MSPTRTEATMRRMLVFFSLKPETDPKAYEEWARTVDIPEVNAFDSVASFTVHRCASTVGDKPSPHDYVEILDVSDPQAFDEDLVSDTMKALARDFAQYAEPPAFVWTEPL is the target: HapK, a REDY-like protein from Phyllobacteriaceae, shown here in a sequence that may be only one domain of it.

MKKEKLDEIVDVLYRLKRLLGRLGIDEPNEEAIKIAEDLEPLAELDEVDLSDDDKDYIKYQISLIVANVEEGGNAQKVVEAAAEDIEEIIQ is the starting binder, a 91-residue helical minibinder.

Predicted starting complex, target first:
Amino acid sequence: MSPTRTEATMRRMLVFFSLKPETDPKAYEEWARTVDIPEVNAFDSVASFTVHRCASTVGDKPSPHDYVEILDVSDPQAFDEDLVSDTMKALARDFAQYAEPPAFVWTEPL
Amino acid sequence: MKKEKLDEIVDVLYRLKRLLGRLGIDEPNEEAIKIAEDLEPLAELDEVDLSDDDKDYIKYQISLIVANVEEGGNAQKVVEAAAEDIEEIIQ
């Protein structure tokens, strides 16, 4: 990677997912509000973590995904350690009980 | 059958880890992407004798690995951790 990267090495991951058919959306959202969001935001490597319920407003078309997570990583090197931590593994195991396997998408600003 | 598929998943993960360790880059690499694509058909775990929770966790990890290999990221660490976890699951 080029040494000309900016001082801020912020990286954004988008996580697209839908709940399993048997999942109660209220149960998932309660877990997300009380466990997932607070615990992920507690990592020093994470600048921001939000979870959004997708809506459709055009022609009654459904969204291709039920939800998107927006993860802003302020310290990619530290995040690599956090991503494989026991805390993050436990969150992943809980998430997998609520949702189908997600699509993880690293992004770069234009 | 179940053990053979899981052994194959672990084998692919370790080959990918070794390749990524040599490359040492955050950018996508075509060879690494092709190896990671071999994981997609292996995520079909219907006939594997594991709990639903373990199957879902393995599928989650495969999706995360593929994203890190295809989009750039520290895939080596993710691949190593996933291989260790999957080995523990099949013991």
């Amino acid at each position: 990677m080029s040494p000309t990267r900016t001082e801020a090495t912020m990286r954004r991951m988008l996580v697209f997912f839908s709940l399993k058919p048997e999942t109660d959306p209220k149960a998932y959202e309660e877990w997300a509000r009380t466990v997932d969001i607070p615990e992920v935001n507690a990592f020093d490597s994470v600048a921001s973590f939000t979870v959004h319920r997708c809506a459709s407003t055009v022609g009654d078309k459904p969204s291709p995904h039920d939800y998107v997570e927006i993860l802003d990583v302020s310290d990619p090197q530290a995040f690599d350690e956090d991503l494989v931590s026991d805390t993050m593994k436990a969150l992943a195991r809980d998430f997998a009980q609520y949702a189908e396997p997600p699509a993880f998408v690293w992004t770069e600003p234009l | 059958m179940k053990k053979e598929k899981l052994d194959e998943i672990v084998d692919v993960l370790y080959r990918l880890k070794r390749l990524l360790g040599r490359l040492g880059i955050d950018e996508p690499n075509e060879e690494a992407i092709k190896i990671a694509e071999d994981l997609e058909p292996l995520a079909e775990l219907d006939e594997v004798d594991l709990s639903d929770d373990d199957k879902d966790y393995i599928k989650y990890q495969i999706s995360l690995i593929v994203a890190n290999v295809e989009e750039g990221g520290n895939a080596q660490k993710v691949v190593e951790a996933a291989a260790e976890d999957i080995e523990e699951i099949i013991q």

Two binder helices do most of the work in the starting pose. Along helix 3, Tyr60 sits among the target's Ala92, Phe95, Pro102 and Phe104, while Leu64 rests on Leu83 and Phe104. Ala67 also reaches Phe104, and Ser63 hydrogen-bonds to the backbone of Pro102. Further along, Asn68 hydrogen-bonds to Trp106 and Glu71 lies against the same ring.

A short loop then leads into helix 4, where the character is more polar. Lys77 pairs with the target's Glu81 and Asp85 with its Lys89, on either side of Val78, which touches Leu83, and Ala81, which touches Val84. The site therefore offers a greasy, aromatic patch beside a charged helical edge.

All structures and binding outcomes described here are computed, not measured. Each variant is compared with the reference, meaning the best design so far, and replaces it only if it is predicted to do better.

## Variant 1: Asn68 to Thr

This substitution is near the end of helix 3, facing the target's Trp106. Predicted affinity is essentially unchanged, so the reference stays.

Asn68 hydrogen-bonds to Trp106 in the reference, whereas Thr68 makes no lasting contact with the target. Lys77 also loses its packing against Asp80. The flat result suggests that the Asn68 hydrogen bond contributes little to the prediction on its own.

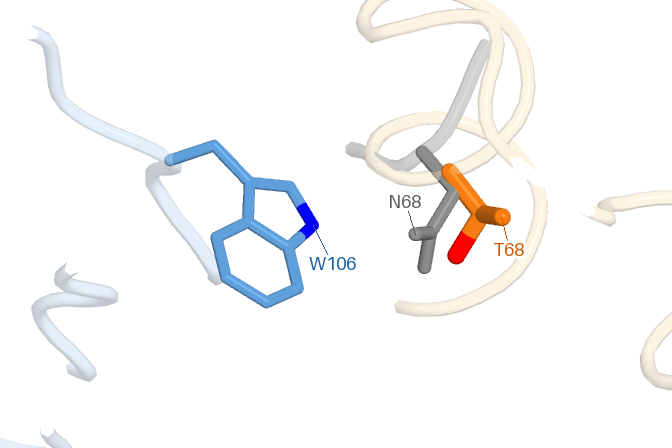
Asn68 to Thr beside the target's Trp106, with the old side chain in gray, the new one in orange and the target residue in blue. These views use one predicted model apiece and draw its polar contacts as dashes; a bond that most other predictions lack is treated as absent in the text.

## Variant 2: Glu27 to Asn

Glu27 belongs to a loop at the edge of the binder, and the substitution trades its negative charge for a neutral polar group. By the model, the variant is about as likely to bind as the reference, which is kept.

Neither Glu27 nor Asn27 holds a steady contact with the target, which probably explains why the change matters so little. The one recorded loss is elsewhere: Val78 no longer packs on Leu83.

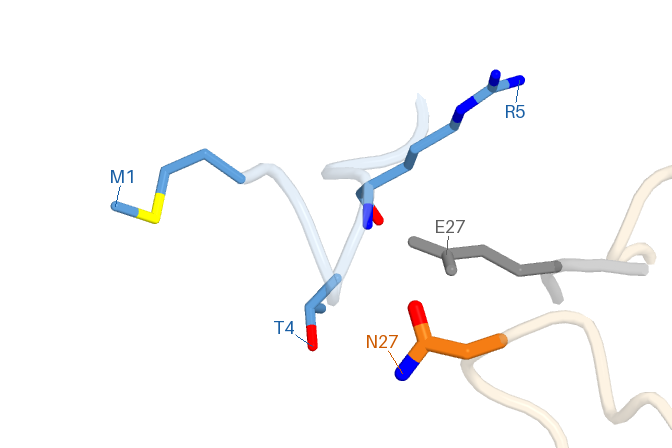
Glu27 to Asn, shown with the target's Met1, Thr4 and Arg5.

## Variant 3: Tyr57 to Arg and Tyr60 to Leu

Two tyrosines on helix 3 are replaced together, one by a charged side chain and the other by a smaller greasy one. The result is a far poorer predicted binder, and the reference is retained.

In the reference, Tyr57 lies on the target's Ala92 and Arg93, and Tyr60 covers Ala92, Phe95, Pro102 and Phe104. The variant's own pose is too uncertain to say what Arg57 and Leu60 touch. Losing two aromatic rings from a largely greasy surface is a plausible cause, but the pair cannot be separated.

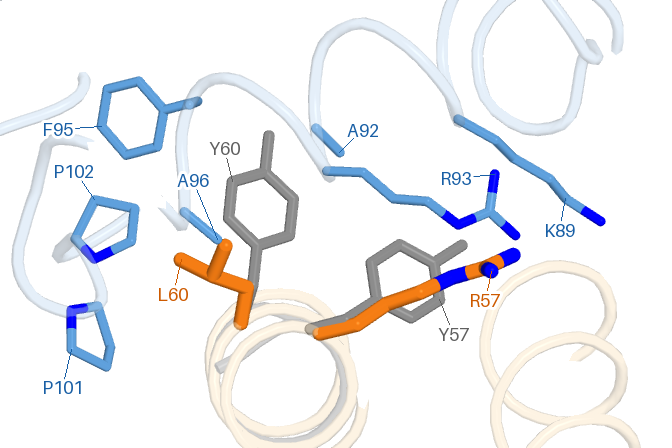
Tyr57 to Arg and Tyr60 to Leu, laid onto the earlier design's pose near the target's Ala92, Arg93, Phe95 and Pro102.

## Variant 4: Leu64 to Arg

Leu64 sits mid-helix 3, against the target's Leu83 and Phe104. With arginine here, predicted affinity is lower, and the reference does not change.

Arg64 still packs on both Leu83 and Phe104, so the contact partners are the same. What differs is the chemistry: a positive charge now lies against two greasy side chains, which probably carries a cost. Lys77 also loses its packing on Asp80.

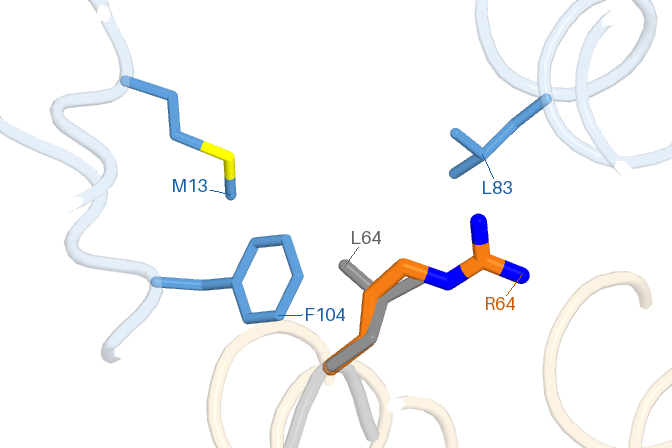
Leu64 to Arg against the target's Leu83 and Phe104, with Met13 nearby.

## Variant 5: Lys77 to Tyr

Lys77, near the start of helix 4, faces the acidic pair Asp80 and Glu81. Swapping it for tyrosine has a negative predicted effect, so the reference remains in place.

Tyr77 keeps the packing on Asp80, Glu81 and Val84 but cannot form the salt bridge that Lys77 makes with Glu81. Loss of that charge pairing is the likeliest reason. On helix 3, Ser63 also gives up its hydrogen bond to the backbone of Pro102.

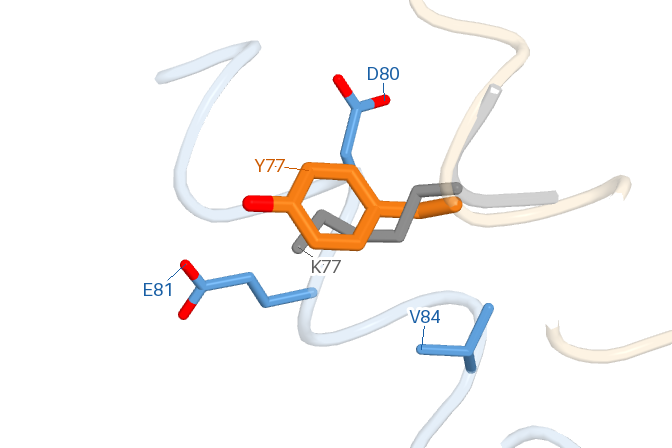
Lys77 to Tyr beside the target's Asp80, Glu81 and Val84.

## Variant 6: Asp56 to Phe and Ala75 to Phe

Two phenylalanines arrive at once, one on helix 3 and one in the loop before helix 4. The variant is a better predicted binder and becomes the new reference.

Asp56 had a salt bridge with the target's Lys20 and packed on Ala96. Phe56 gives up the charge pairing and spreads over Phe95, Ala96, Glu100 and Pro101. Phe75, where alanine had no steady contact, only brushes Asp80, yet the backbones of Gln76, Lys77 and Val78 now hydrogen-bond to that same aspartate. Tyr57 loses Arg93, and Asp85 no longer packs on Lys89. The added greasy contact around residue 56 may help, though the two substitutions were never tested apart.

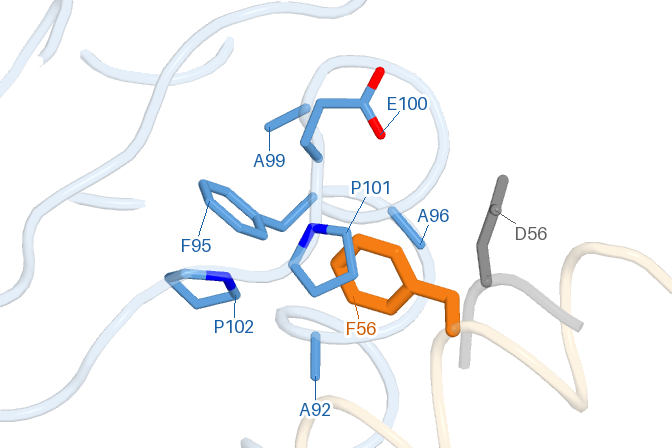
Asp56 to Phe near the target's Phe95, Ala96, Glu100 and Pro101.

## Variant 7: Phe75 to Asp and Lys77 to Arg

The loop phenylalanine becomes an aspartate, while Lys77 changes to another positively charged residue. This variant is much less likely to bind, by the model, and the reference holds.

Asp75 packs on the target's Asp80, placing two negative charges close together, which is probably unfavorable. Arg77 retains the salt bridge with Glu81 but loses the packing on Glu81 and Val84, along with the backbone hydrogen bond to Asp80. The backbone bonds from Gln76 and Val78 vanish too, as does Glu71's packing on Arg11; Val78 gains packing on Asp80. How the blame divides between the two substitutions is unknown.

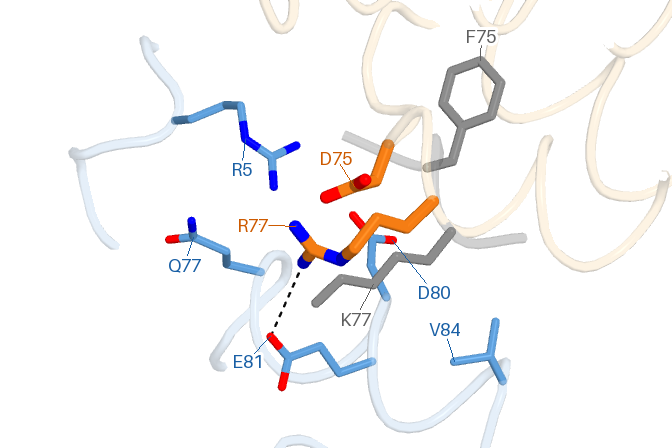
Phe75 to Asp and Lys77 to Arg near the target's Asp80, Glu81 and Val84.

## Variant 8: Ala81 to Ser

Ala81 is a small residue on helix 4, resting on the target's Val84. Exchanging it for serine gives higher predicted affinity, and the variant takes over as the reference.

Ser81 keeps the packing on Val84 and adds a hydrogen bond to Lys89. A small polar group that gains a partner without losing its old contact is a reasonable explanation. The backbone hydrogen bond from Gln76 to Asp80 is lost along the way.

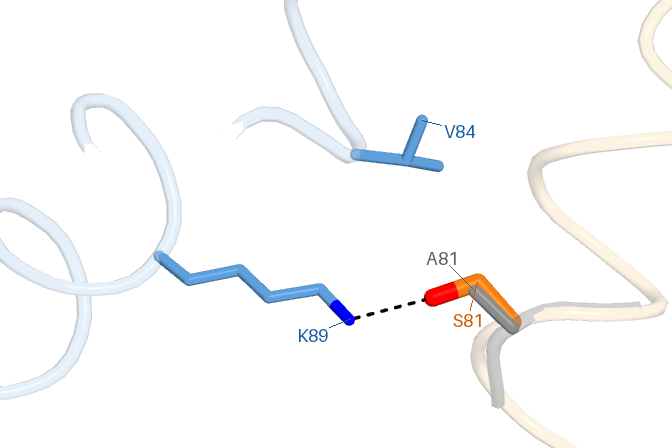
Ala81 to Ser beside the target's Val84 and Lys89.

## Variant 9: Val78 to Lys

Val78 is the greasy residue on helix 4 that packs on the target's Asp80 and Leu83. Its replacement by lysine makes a far poorer predicted binder, and the reference stands.

Lys78 is hardly short of contacts: it packs on Leu83 and Val84, its backbone hydrogen-bonds to Asp80, and Leu64 gains packing on Met13. The likely trouble is a charged side chain set against the greasy Leu83 and Val84, which the nearby acidic residue does not appear to offset.

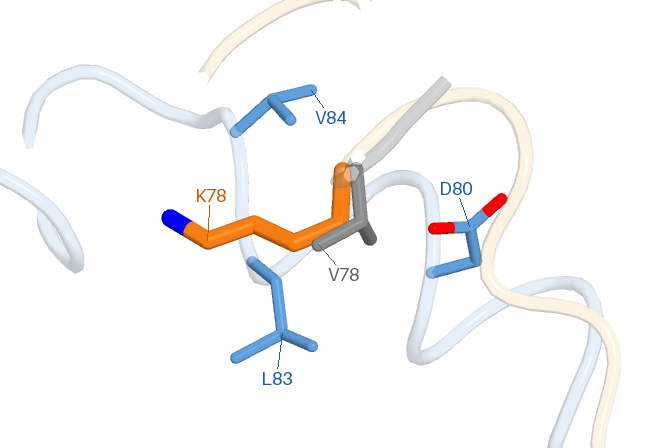
Val78 to Lys among the target's Asp80, Leu83 and Val84.

## Variant 10: Phe56 to Asp and Ser63 to Gln

One substitution returns position 56 to its original aspartate; the other lengthens the polar side chain at 63. Together they lower the predicted affinity, so the reference carries on.

Asp56 recovers its salt bridge with Lys20 and its packing on Ala96, but the broader contact with Phe95, Glu100 and Pro101 disappears. Gln63 packs on Pro101 and Phe104 without Ser63's hydrogen bond to the backbone of Pro102. New contacts from Asp53 to Gln97, and from Asp54 and Tyr57 to Arg93, do not rescue the prediction. Less greasy contact and a missing hydrogen bond could both contribute, in unknown shares.

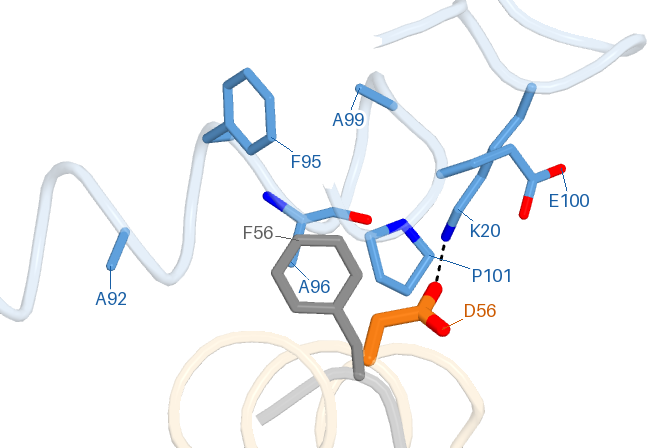
Phe56 to Asp near the target's Lys20, Phe95, Ala96 and Pro101.

## Variant 11: Leu64 to Lys

Position 64 is tested again, this time with lysine. The predicted effect is strongly negative, and the reference is unchanged.

Like arginine before it, Lys64 still packs on Leu83 and Phe104. The contact list alone therefore does not show the damage. The common feature is a positive charge on a greasy patch, which again looks like the problem.

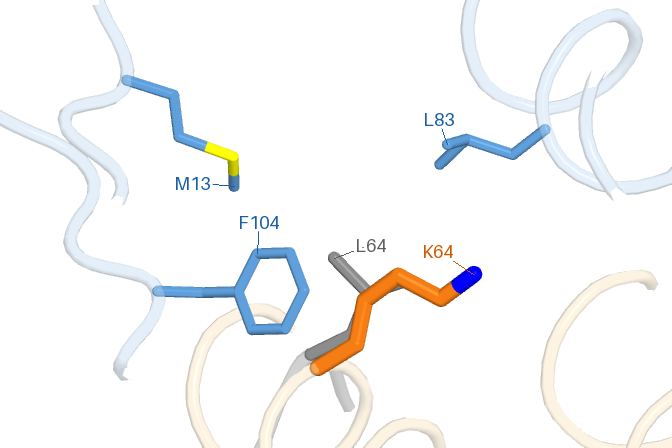
Leu64 to Lys against the target's Leu83 and Phe104, with Met13 nearby.

## Variant 12: Ser63 to Asn

Here Ser63, on helix 3 beside Pro102 and Phe104, gives way to a slightly larger polar residue. The variant is more likely to bind, by the model, and is the new reference.

Asn63 makes the same contacts as Ser63: a hydrogen bond to the backbone of Pro102 and packing on Phe104. Those contacts fit the position well, but they do not explain why asparagine should do better than serine.

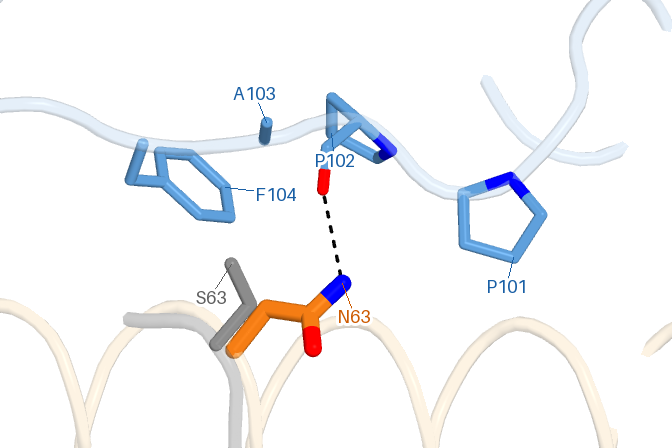
Ser63 to Asn near the target's Pro102 and Phe104.

## Variant 13: Asn74 to Phe

Asn74 is in the loop before helix 4 and just grazes the target's Asp80. Putting phenylalanine there leaves the prediction about level, and the reference is not replaced.

Phe74 packs on Arg11, Pro76 and Trp106, and its neighbor Phe75 gains Phe79, Asp80 and Leu83. Against that, Leu64 loses Leu83, Asn68 loses its hydrogen bond to Trp106, and Val78 loses Asp80. New greasy contact seems to be offset by disturbance elsewhere.

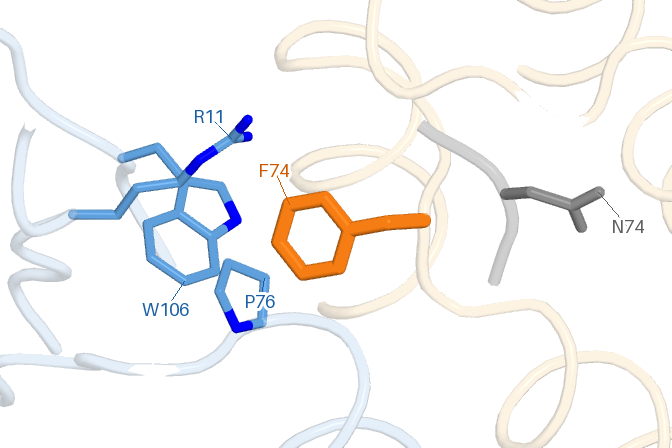
Asn74 to Phe among the target's Arg11, Pro76 and Trp106.

## Variant 14: Tyr60 to Arg and Ser81 to Ala

Tyr60 becomes a charged residue, and Ser81 returns to the original alanine. The pair makes a poorer predicted binder, leaving the reference as it was.

Arg60 still packs on Ala92 and Phe104 but loses Pro102, while Ala81 keeps Val84 and gives up the hydrogen bond to Lys89. Asp85's salt bridge with Lys89 goes as well, and Val78 loses Asp80. Lys77 gains contacts with Asp80 and Val84. Since alanine to serine helped by itself earlier, the reversal may account for some of the drop; the share due to Arg60 is unclear.

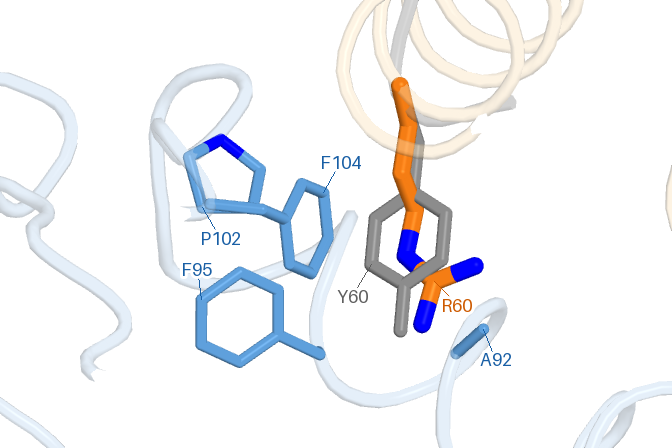
Tyr60 to Arg near the target's Ala92, Phe95, Pro102 and Phe104.

## Variant 15: Leu64 to Thr

The third test of position 64 uses a small, uncharged polar residue. Predicted affinity is much lower, and the reference stays put.

Thr64 makes only faint contact with Leu83 and Phe104, so the likely cause is lost greasy bulk. Glu71 also moves from Trp106 to a spot near the like-charged Asp80. Asn68 gains packing on Trp106 and Asn74 on Gln77, apparently too little to compensate.

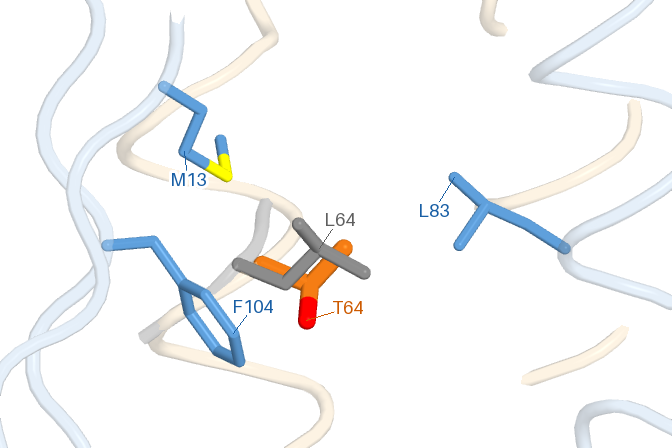
Leu64 to Thr beside the target's Leu83 and Phe104, with Met13 nearby.

## Variant 16: Gly73 to Ile

Gly73 is a loop residue with no steady contact to the target, and isoleucine gives it a greasy side chain. The predicted effect is positive, and this variant becomes the reference.

Ile73 packs on Trp106, a good match of greasy and aromatic surfaces that probably helps. Nearby, Ile25 gains Gln77, and Phe75 gains Pro76 and Phe79. There are losses too: Leu64 from Leu83, Lys77's salt bridge with Glu81, and Val78 from Asp80.

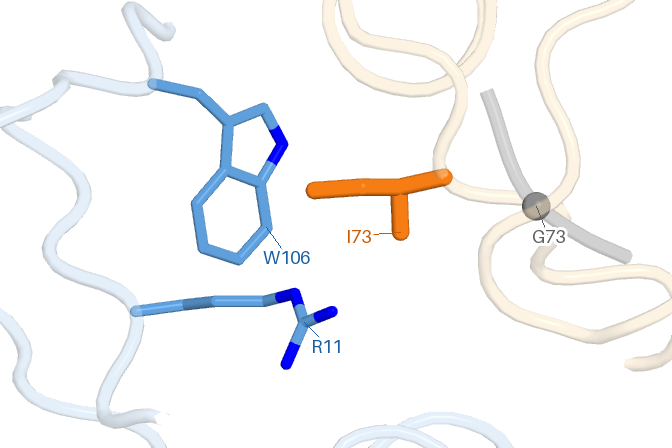
Gly73 to Ile against the target's Trp106, with Arg11 nearby.

## The final design

MKKEKLDEIVDVLYRLKRLLGRLGIDEPNEEAIKIAEDLEPLAELDEVDLSDDDKFYIKYQINLIVANVEEGINFQKVVESAAEDIEEIIQ is the last reference and the best design overall, a far better predicted binder than the start. It carries Phe56, Asn63, Ile73, Phe75 and Ser81.

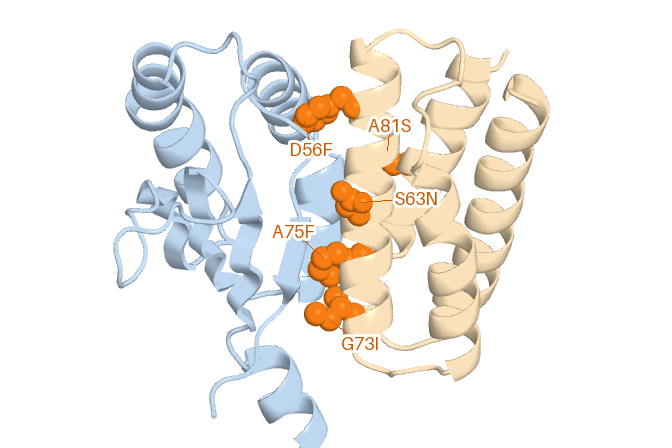
The whole final complex, with the target in pale blue, the binder in pale orange and the side chains that differ from the start as orange spheres.

## What this target wants from a binder

The predictions favor a greasy, partly aromatic helix 3 and loop, followed by a helix 4 that mixes greasy and polar contacts.

Position 64 gives the clearest lesson. It wants leucine against Phe104 and the Leu83 region: arginine, lysine and threonine all do worse. Position 78 likewise favors valine over lysine. A charge can touch these greasy surfaces and still be a poor predicted fit.

Tyrosine is the best-supported choice at 60, and phenylalanine at 56 and 75, but the evidence comes from paired substitutions. At 73, isoleucine against Trp106 is favored over glycine.

Polar groups help where they have a partner. Position 63 suits a short side chain that reaches the backbone of Pro102, with asparagine predicted to beat serine. Position 81 suits serine, which meets both Val84 and Lys89. Lysine is preferred to tyrosine at 77, beside Asp80 and Glu81, although its salt bridge is absent from the final pose. An acidic residue at 75, close to Asp80, is best avoided, with the caution that it was tested only alongside another change.

Positions 27, 68 and 74 look tolerant of the single substitutions tried, so they are less promising places to seek a large predicted gain.